Mutations in a minibinder designed against a Sel1 repeat family protein

Target, a Sel1 repeat family protein: MTKRNIKLLSLTLLVCVATIANAESPDASPEAETLYFKALPYLDKIDEIDNEIFNIRDQLPNEEKFPEKKKEELINKLRTLVAEAVPLLKRSAADGNPAAQYRLARLAIGIEPREQAVGQVCSLLKSSLTQGFAPAGMQMISYCFDDVKTAEFRSLIDALPENTTSQSKYYPQPMLMPSCDRDSDSRRKNAIASLNEKAIRAELYMSLSTQISGQNLKQEKIRYLQKAANYGCRRAIERLKLIDDVRDVNVVP

Starting binder, 64 residues: DVMEEALELIKKLYKKFLSGKLTIKQVKKEAEKFLKETGSDDDDVFDAVDKFFFPISRFTFPNN

The predicted pose of the binder on its target:
């Protein structure tokens, strides 16, 4: 519970992320699943504190105005919660639980951002996505810039199951700043939201449609935009109408 | 093309942050400068930038 213990925990998290990222575990065991669900209450509280930090920051002219005593209070609460969650997630992820792999990667991004850790985090997320866990793909789009440009990544996304799976029990899952039902005036209003399986898919395909680059990929961008719309992404639906409207105008000289 | 430029800028700024060449405040300032210079209210570009930097600023690196 001291600074020494927090530093040891951070070091252990980095080492364990590297170890877990290299493990090719079989399907999640019941023990791995139990450990994941034991971690969830701590993870929910971490998300609540993150949203509190974000809300305070949004009301400030700059980060230097963040009240120092409040900052210390919130950081200490986070360290305590991370210390409880990480051992559970680490063991669960090592045993192949895809939700634990995803949630461990999310924590690692925020706790100890190092260039070496980026590769290890992205390997952990790829392991989760390879098991068909869509939230991992969504995080990769926002963090794993080199991986998301590969045909392998798109193949993993295209292989995601279309129906309810054995992984449906791991929903809802958090997503940073979902965009499908948001207008431009509320861009940052709800930083972390809890989304069901359908909404995660809508956001995943919407994010892919916006971030795929290259003129030879225009058809793929439209394909993912259509997938996002099929899962109920309002922003994708409106964008498809705009694309059609622009084509109609350009046809009329 | 603006999205591709934004993603490459994010990757470059992240490397400088990890190596200690830039603070998170300096990274955010460079990202804001880029968004202003594009002259557009492109929500996709804003979302990509915000979604990337929010997780890395979560803890604001505790005082040791």
């Amino acid at each position: 519970m001291t600074k020494r213990n927090i530093k040891l925990l951070s070091l252990t998290l980095l080492v364990c992320v590297a170890t877990i990222a290299n493990a090719e575990s079989p399907d999640a065991s019941p023990e791995a699943e139990t450990l994941y669900f034991k971690a969830l209450p701590y993870l929910d509280k971490i998300d609540e504190i993150d949203n509190e930090i974000f809300n305070i920051r949004d009301q400030l002219p700059n980060e230097e105005k963040f009240p120092e005593k409040k900052k210390e209070e919130l950081i200490n609460k986070l360290r305590t919660l991370v210390a409880e969650a990480v051992p559970l997630l680490k063991r669960s992820a090592a045993d192949g639980n895809p939700a634990a792999q995803y949630r461990l990667a999310r924590l690692a991004i925020g706790i100890e951002p190092r260039e070496q850790a980026v590769g290890q985090v992205c390997s952990l997320l790829k392991s989760s996505l390879t098991q068909g866990f869509a939230p991992a793909g969504m995080q990769m789009i926002s963090y794993c810039f080199d991986d998301v440009k590969t045909a392998e990544f798109r193949s993993l996304i295209d292989a995601l199951p279309e129906n309810t799976t054995s992984q449906s029990k791991y929903y809802p899952q958090p997503m940073l700043m979902p965009s499908c039902d948001r207008d431009s005036d509320s861009r940052r209003k709800n930083a972390i939201a809890s989304l069901n399986e359908k909404a995660i898919r809508a956001e995943l395909y919407m994010s892919l449609s916006t971030q795929i680059s290259g003129q030879n990929l225009k058809q793929e961008k439209i394909r993912y935009l259509q997938k996002a719309a099929n899962y109920g992404c309002r922003r994708a639906i409106e964008r498809l109408k705009l694309i059609d409207d622009v084509r109609d105008v350009n046809v009329v000289p | 093309d603006v999205m591709e430029e934004a993603l490459e800028l994010i990757k470059k700024l992240y490397k400088k942050f990890l190596s200690g060449k830039l603070t998170i405040k300096q990274v955010k300032k460079e990202a804001e400068k880029f968004l202003k210079e594009t002259g557009s209210d492109d929500d996709d570009v804003f979302d990509a930038v915000d979604k990337f930097f929010f997780p890395i600023s979560r803890f604001t690196f505790p005082n040791n």

The site is largely helical. Binder helix 1 lies against target V118, Y143, F145 and Q211, while helix 3 covers target F54, I109, L176 and M177 and pairs its aspartates with nearby target arginines. All structures and binding effects described here are computed, not measured. Each mutant is built on and compared with the parent, the best design so far, and mutations always refer to binder positions.

P62F replaces a loop proline that has no stable contact with the target. Predicted affinity is essentially unchanged, and the parent is kept. The phenylalanine rests against target L78, R79 and I111, but these added contacts bring no net benefit.

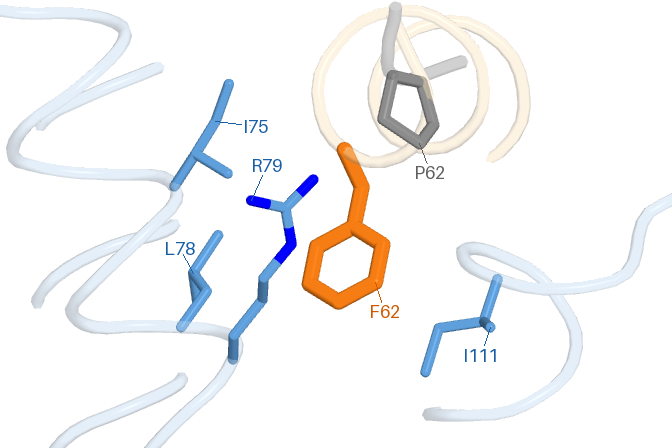
P62F is shown with the old side chain (gray) overlaid on the new pose, the new side chain in orange, and target I75, L78, R79 and I111 in blue. These views use one predicted model apiece and draw its polar contacts as dashes; the text goes by what most predictions agree on, which may be fewer bonds.

L18V shortens a helix 1 side chain that touches target P113, R114 and E115. The modelled interface improves, and this mutant becomes the parent. Valine keeps those contacts and adds target V118, while binder F52 and I56 gain contacts with target Y143. The smaller side chain may let the helices settle closer.

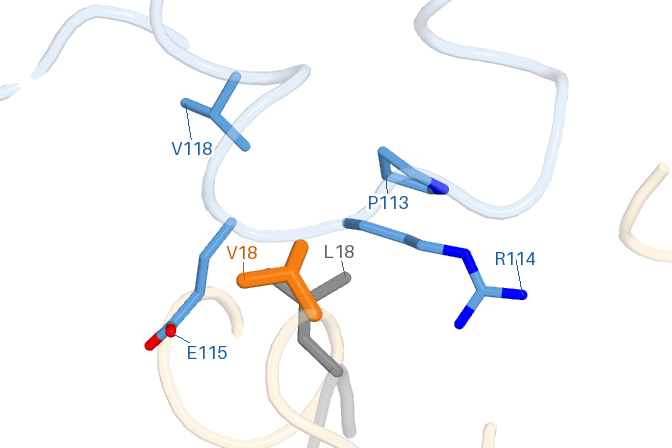
L18V is shown with target P113, R114, E115 and V118.

F59L alters a helix 3 residue that, in this parent, lies against target I53, R57, F66, K71 and I75. The mutation is computed to be about neutral and is not retained. Leucine contacts target G110 and I111 instead, suggesting that this position has no single fixed seat.

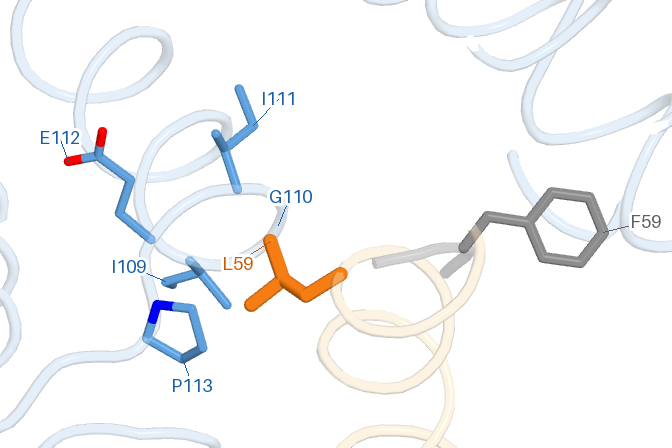
F59L is shown with target I109 through P113, the old binder overlaid on the new pose.

K51M removes the charge from a helix 3 lysine resting on target L176 and M177. Predicted affinity is much lower, so lysine stays. Methionine only grazes those residues, and binder D50 loses its salt bridge to target R188. Despite the nonpolar neighbors, the position probably needs a charged or hydrogen-bonding tip.

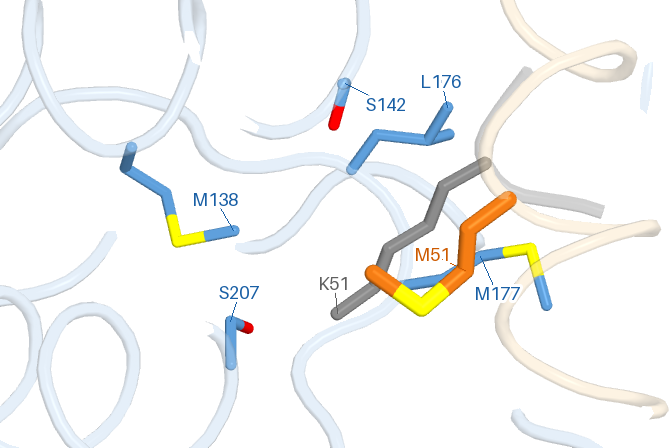
K51M is shown with target M138, S142, L176, M177 and S207.

K51R exchanges the same lysine, beside target L176 and M177, for arginine. This mutant outperforms the parent in silico and replaces it. Arginine hydrogen bonds to target S207 and the backbone of target L176 and M177, and forms a salt bridge with target E203; its own backbone bonds to target Y143. The guanidinium group likely reaches polar partners that lysine misses and methionine cannot satisfy.

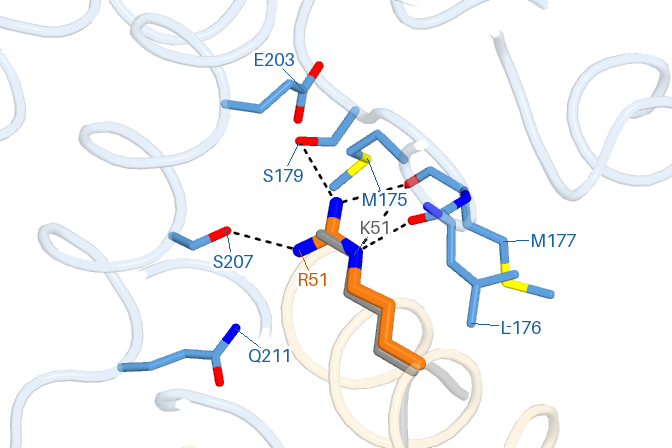
K51R is shown with target L176, M177, S179, E203 and S207.

F52M changes a helix 3 residue that leans on target Y143 and hydrogen bonds to it through the backbone. The modelled interface deteriorates sharply, and the mutation is dropped. Methionine finds no lasting contact, and binder I56 also leaves target Y143. The rigid ring appears to organize packing around this tyrosine.

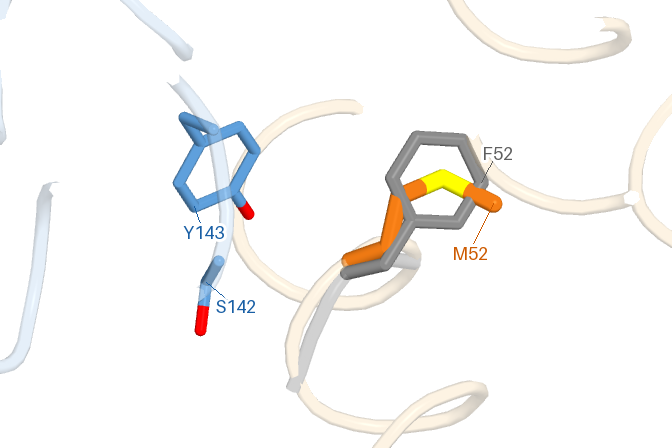
F52M is shown with target S142 and Y143.

N63D places a negative charge on a loop residue with no consistent target partner. Predicted affinity stays about level, and the parent stands. Aspartate is equally unengaged, which probably explains the indifference.

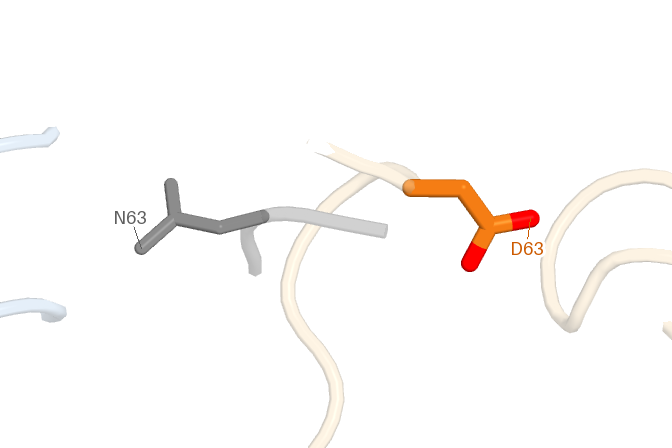
N63D is shown with the old binder overlaid on the new pose and no target residue near enough to draw.

M3N substitutes a short polar residue for the helix 1 methionine lying across target T210 and Q211. It is computed to be strongly unfavorable and is discarded. Asparagine holds neither contact, and binder L7 also loses target Q211. A long nonpolar side chain seems to anchor this end of the helix.

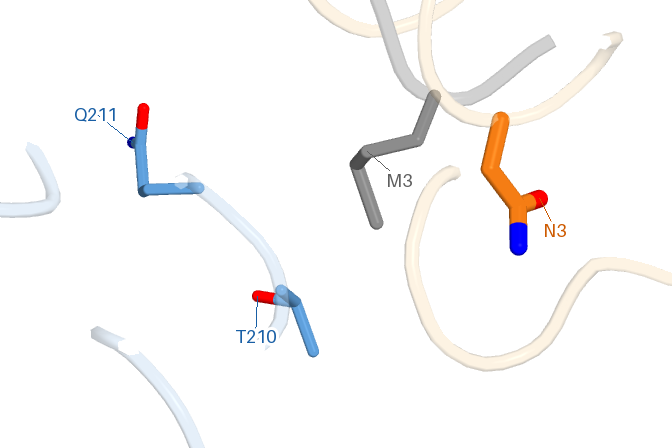
M3N is shown with target T210 and Q211.

F46D replaces a helix 3 phenylalanine that only brushes target R188. The mutant underperforms in silico and is set aside. Aspartate forms no stable contact despite the nearby arginines; the pose shifts, and binder Y14 loses its packing against target V118 and Y143. The slight original contact does not explain this result.

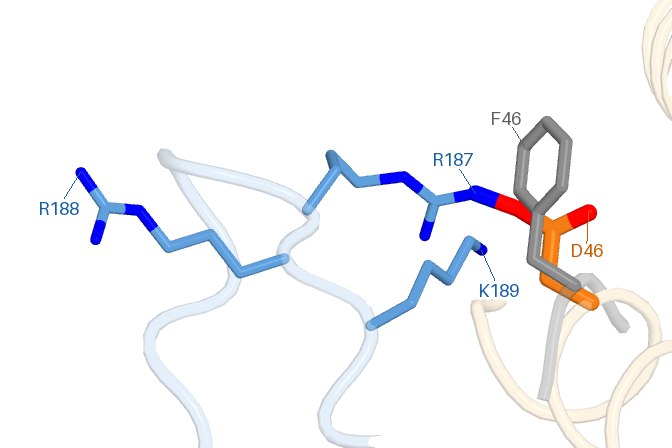
F46D is shown with target R187, R188 and K189.

Y14F/F54D alters both interface helices: binder Y14 touches target V118, Y143 and F145, and binder F54 touches target D50, F54 and L176. Predicted affinity is far lower, and neither mutation is kept. Binder F14 retains the tyrosine's partners, whereas D54 keeps only target F54 and L176. A carboxylate in a largely nonpolar patch near target D50 is a plausible cost, although the two mutations are not separated here.

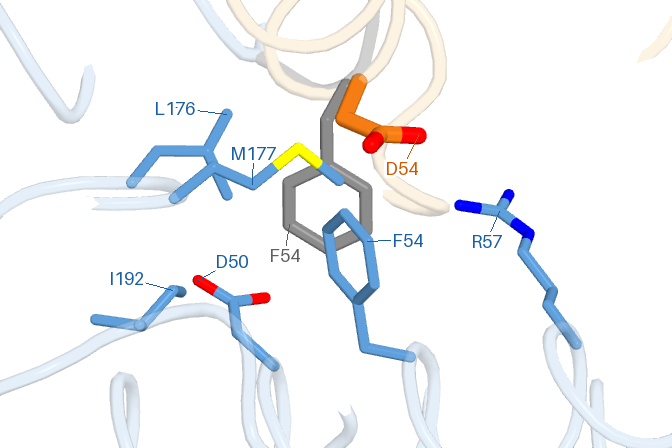
F54D is shown with target D50, F54, R57, L176, M177 and I192.

F59I changes the phenylalanine that now sits against target V82 and I111. The modelled interface deteriorates, so the parent remains. Isoleucine moves to target K71 and I75, and binder F17 loses its backbone hydrogen bond to target R114. Since leucine is tolerated in an earlier parent, beta branching within the helix may matter more than loss of the ring.

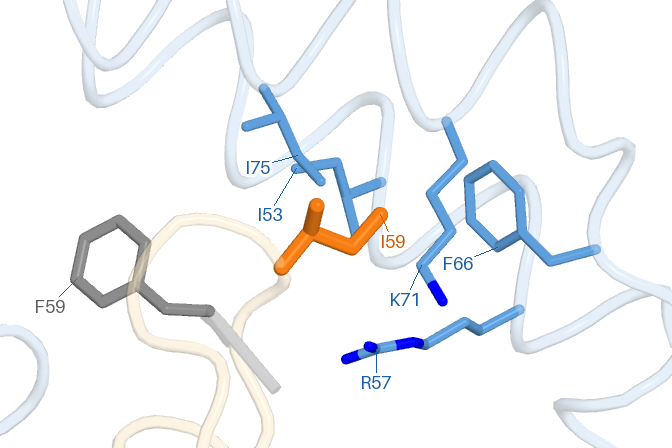
F59I is shown with target I53, R57, F66, K71 and I75, the old binder overlaid on the new pose.

K11E/P55A reverses a charge in helix 1 and removes a proline from helix 3. Binder K11 rests on target F145 and pairs with target D146 but lies near the like charge of target K149; binder P55 touches target I109, Y143 and L176. Predicted affinity is higher, and both mutations pass into the parent. In a shifted pose, binder E11 pairs with target K149, though it sits near target D146, which binder K15 now engages. Binder A55 contacts target Y143 and hydrogen bonds to it through the backbone. Better charge pairing, a more regular helix, or both could be responsible.

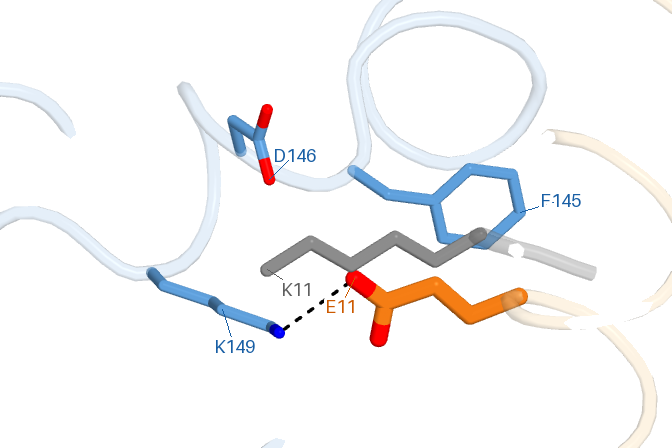
K11E is shown with target F145, D146 and K149.

F54S removes the binder ring that now nestles among target F54, L176, M177 and A191. The mutant underperforms by a wide margin in silico and is not carried forward. Serine keeps target L176 and M177 and hydrogen bonds to target N190, but loses the other partners. That bond apparently cannot replace the buried nonpolar surface, consistent with the mutant containing F54D.

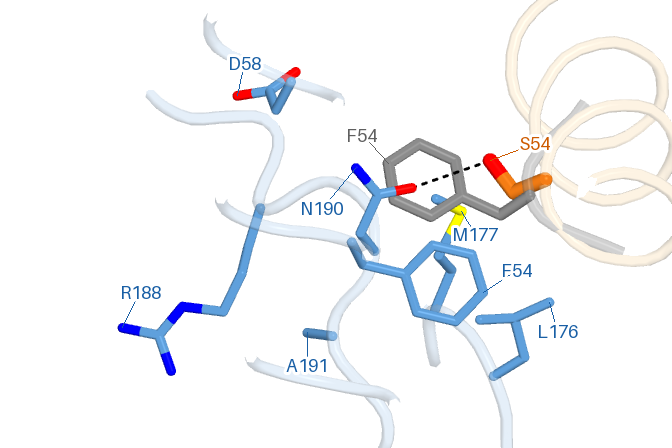
Binder F54S is shown with target F54, L176, M177, N190 and A191.

F53Y/N63Y introduces tyrosines in helix 3 and the terminal loop. Binder F53 skims target R57, while binder N63 now touches target V82 and G110 and bonds to the backbone of target L107 and G110. The pair is computed to make little difference and is not adopted. Binder Y53 lies more fully on target R57, and binder Y63 adds target R79 and I111. Losses elsewhere, including binder R51 packing against target M177, may offset these gains.

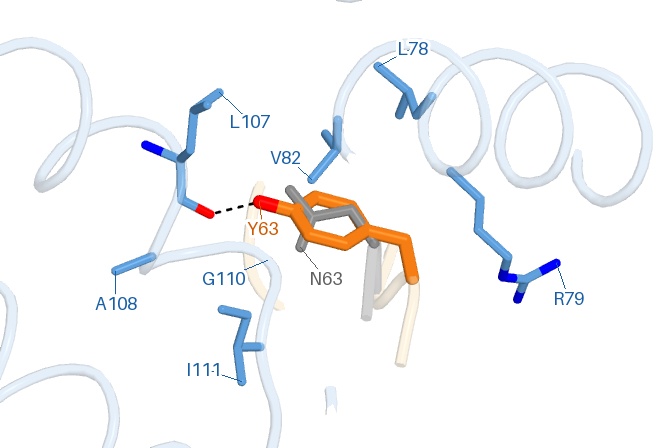
N63Y is shown with target R79, V82, L107, G110 and I111.

K15H replaces the helix 1 lysine that forms a salt bridge with target D146. Predicted affinity is much lower, and lysine is retained. Histidine scarcely reaches the aspartate, the pose shifts, and binder A55 loses target Y143. A shorter, mostly neutral side chain probably cannot maintain the ion pair.

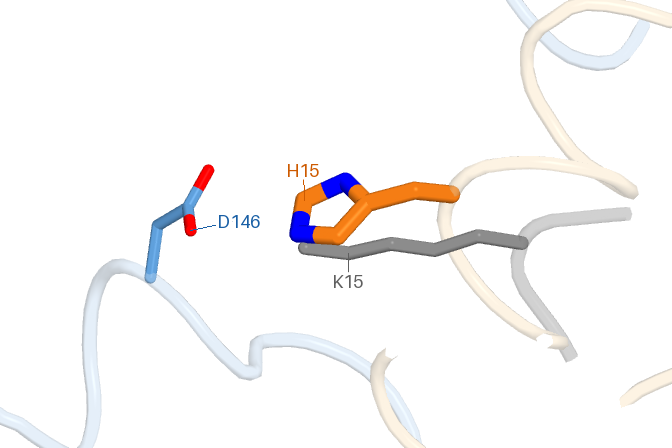
K15H is shown with target D146.

The best design overall carries K11E/L18V/K51R/P55A. It far outperforms the starting binder in silico, and its interface is predicted with confidence.

Final binder: DVMEEALELIEKLYKKFVSGKLTIKQVKKEAEKFLKETGSDDDDVFDAVDRFFFAISRFTFPNN

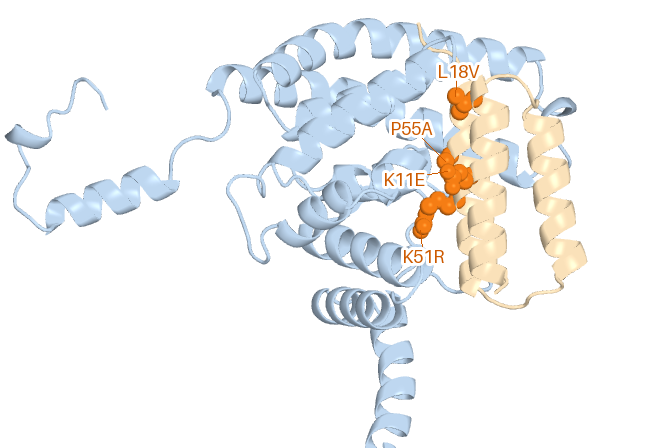
The final complex is shown with the target in pale blue, the binder in pale orange and the mutated side chains as orange spheres.

The predictions favor a binder whose nonpolar contacts are flanked by matched charges. On binder helix 1, they favor methionine at 3 against target T210 and Q211, a compact valine at 18 near target V118, and lysine at 15 for target D146. On helix 3, they favor arginine at 51 to reach target S207 and the backbone of target M177, with phenylalanines at 52, near target Y143, and at 54, against target F54 and L176. Glutamate at binder 11 and alanine at 55 are supported only as a pair.

The predictions disfavor small polar residues at binder 3 and 54, methionine at 51 or 52, histidine at 15, aspartate at 46 and isoleucine at 59. Extra aromatic contacts from the binder's terminal loop bring no computed gain in these mutants.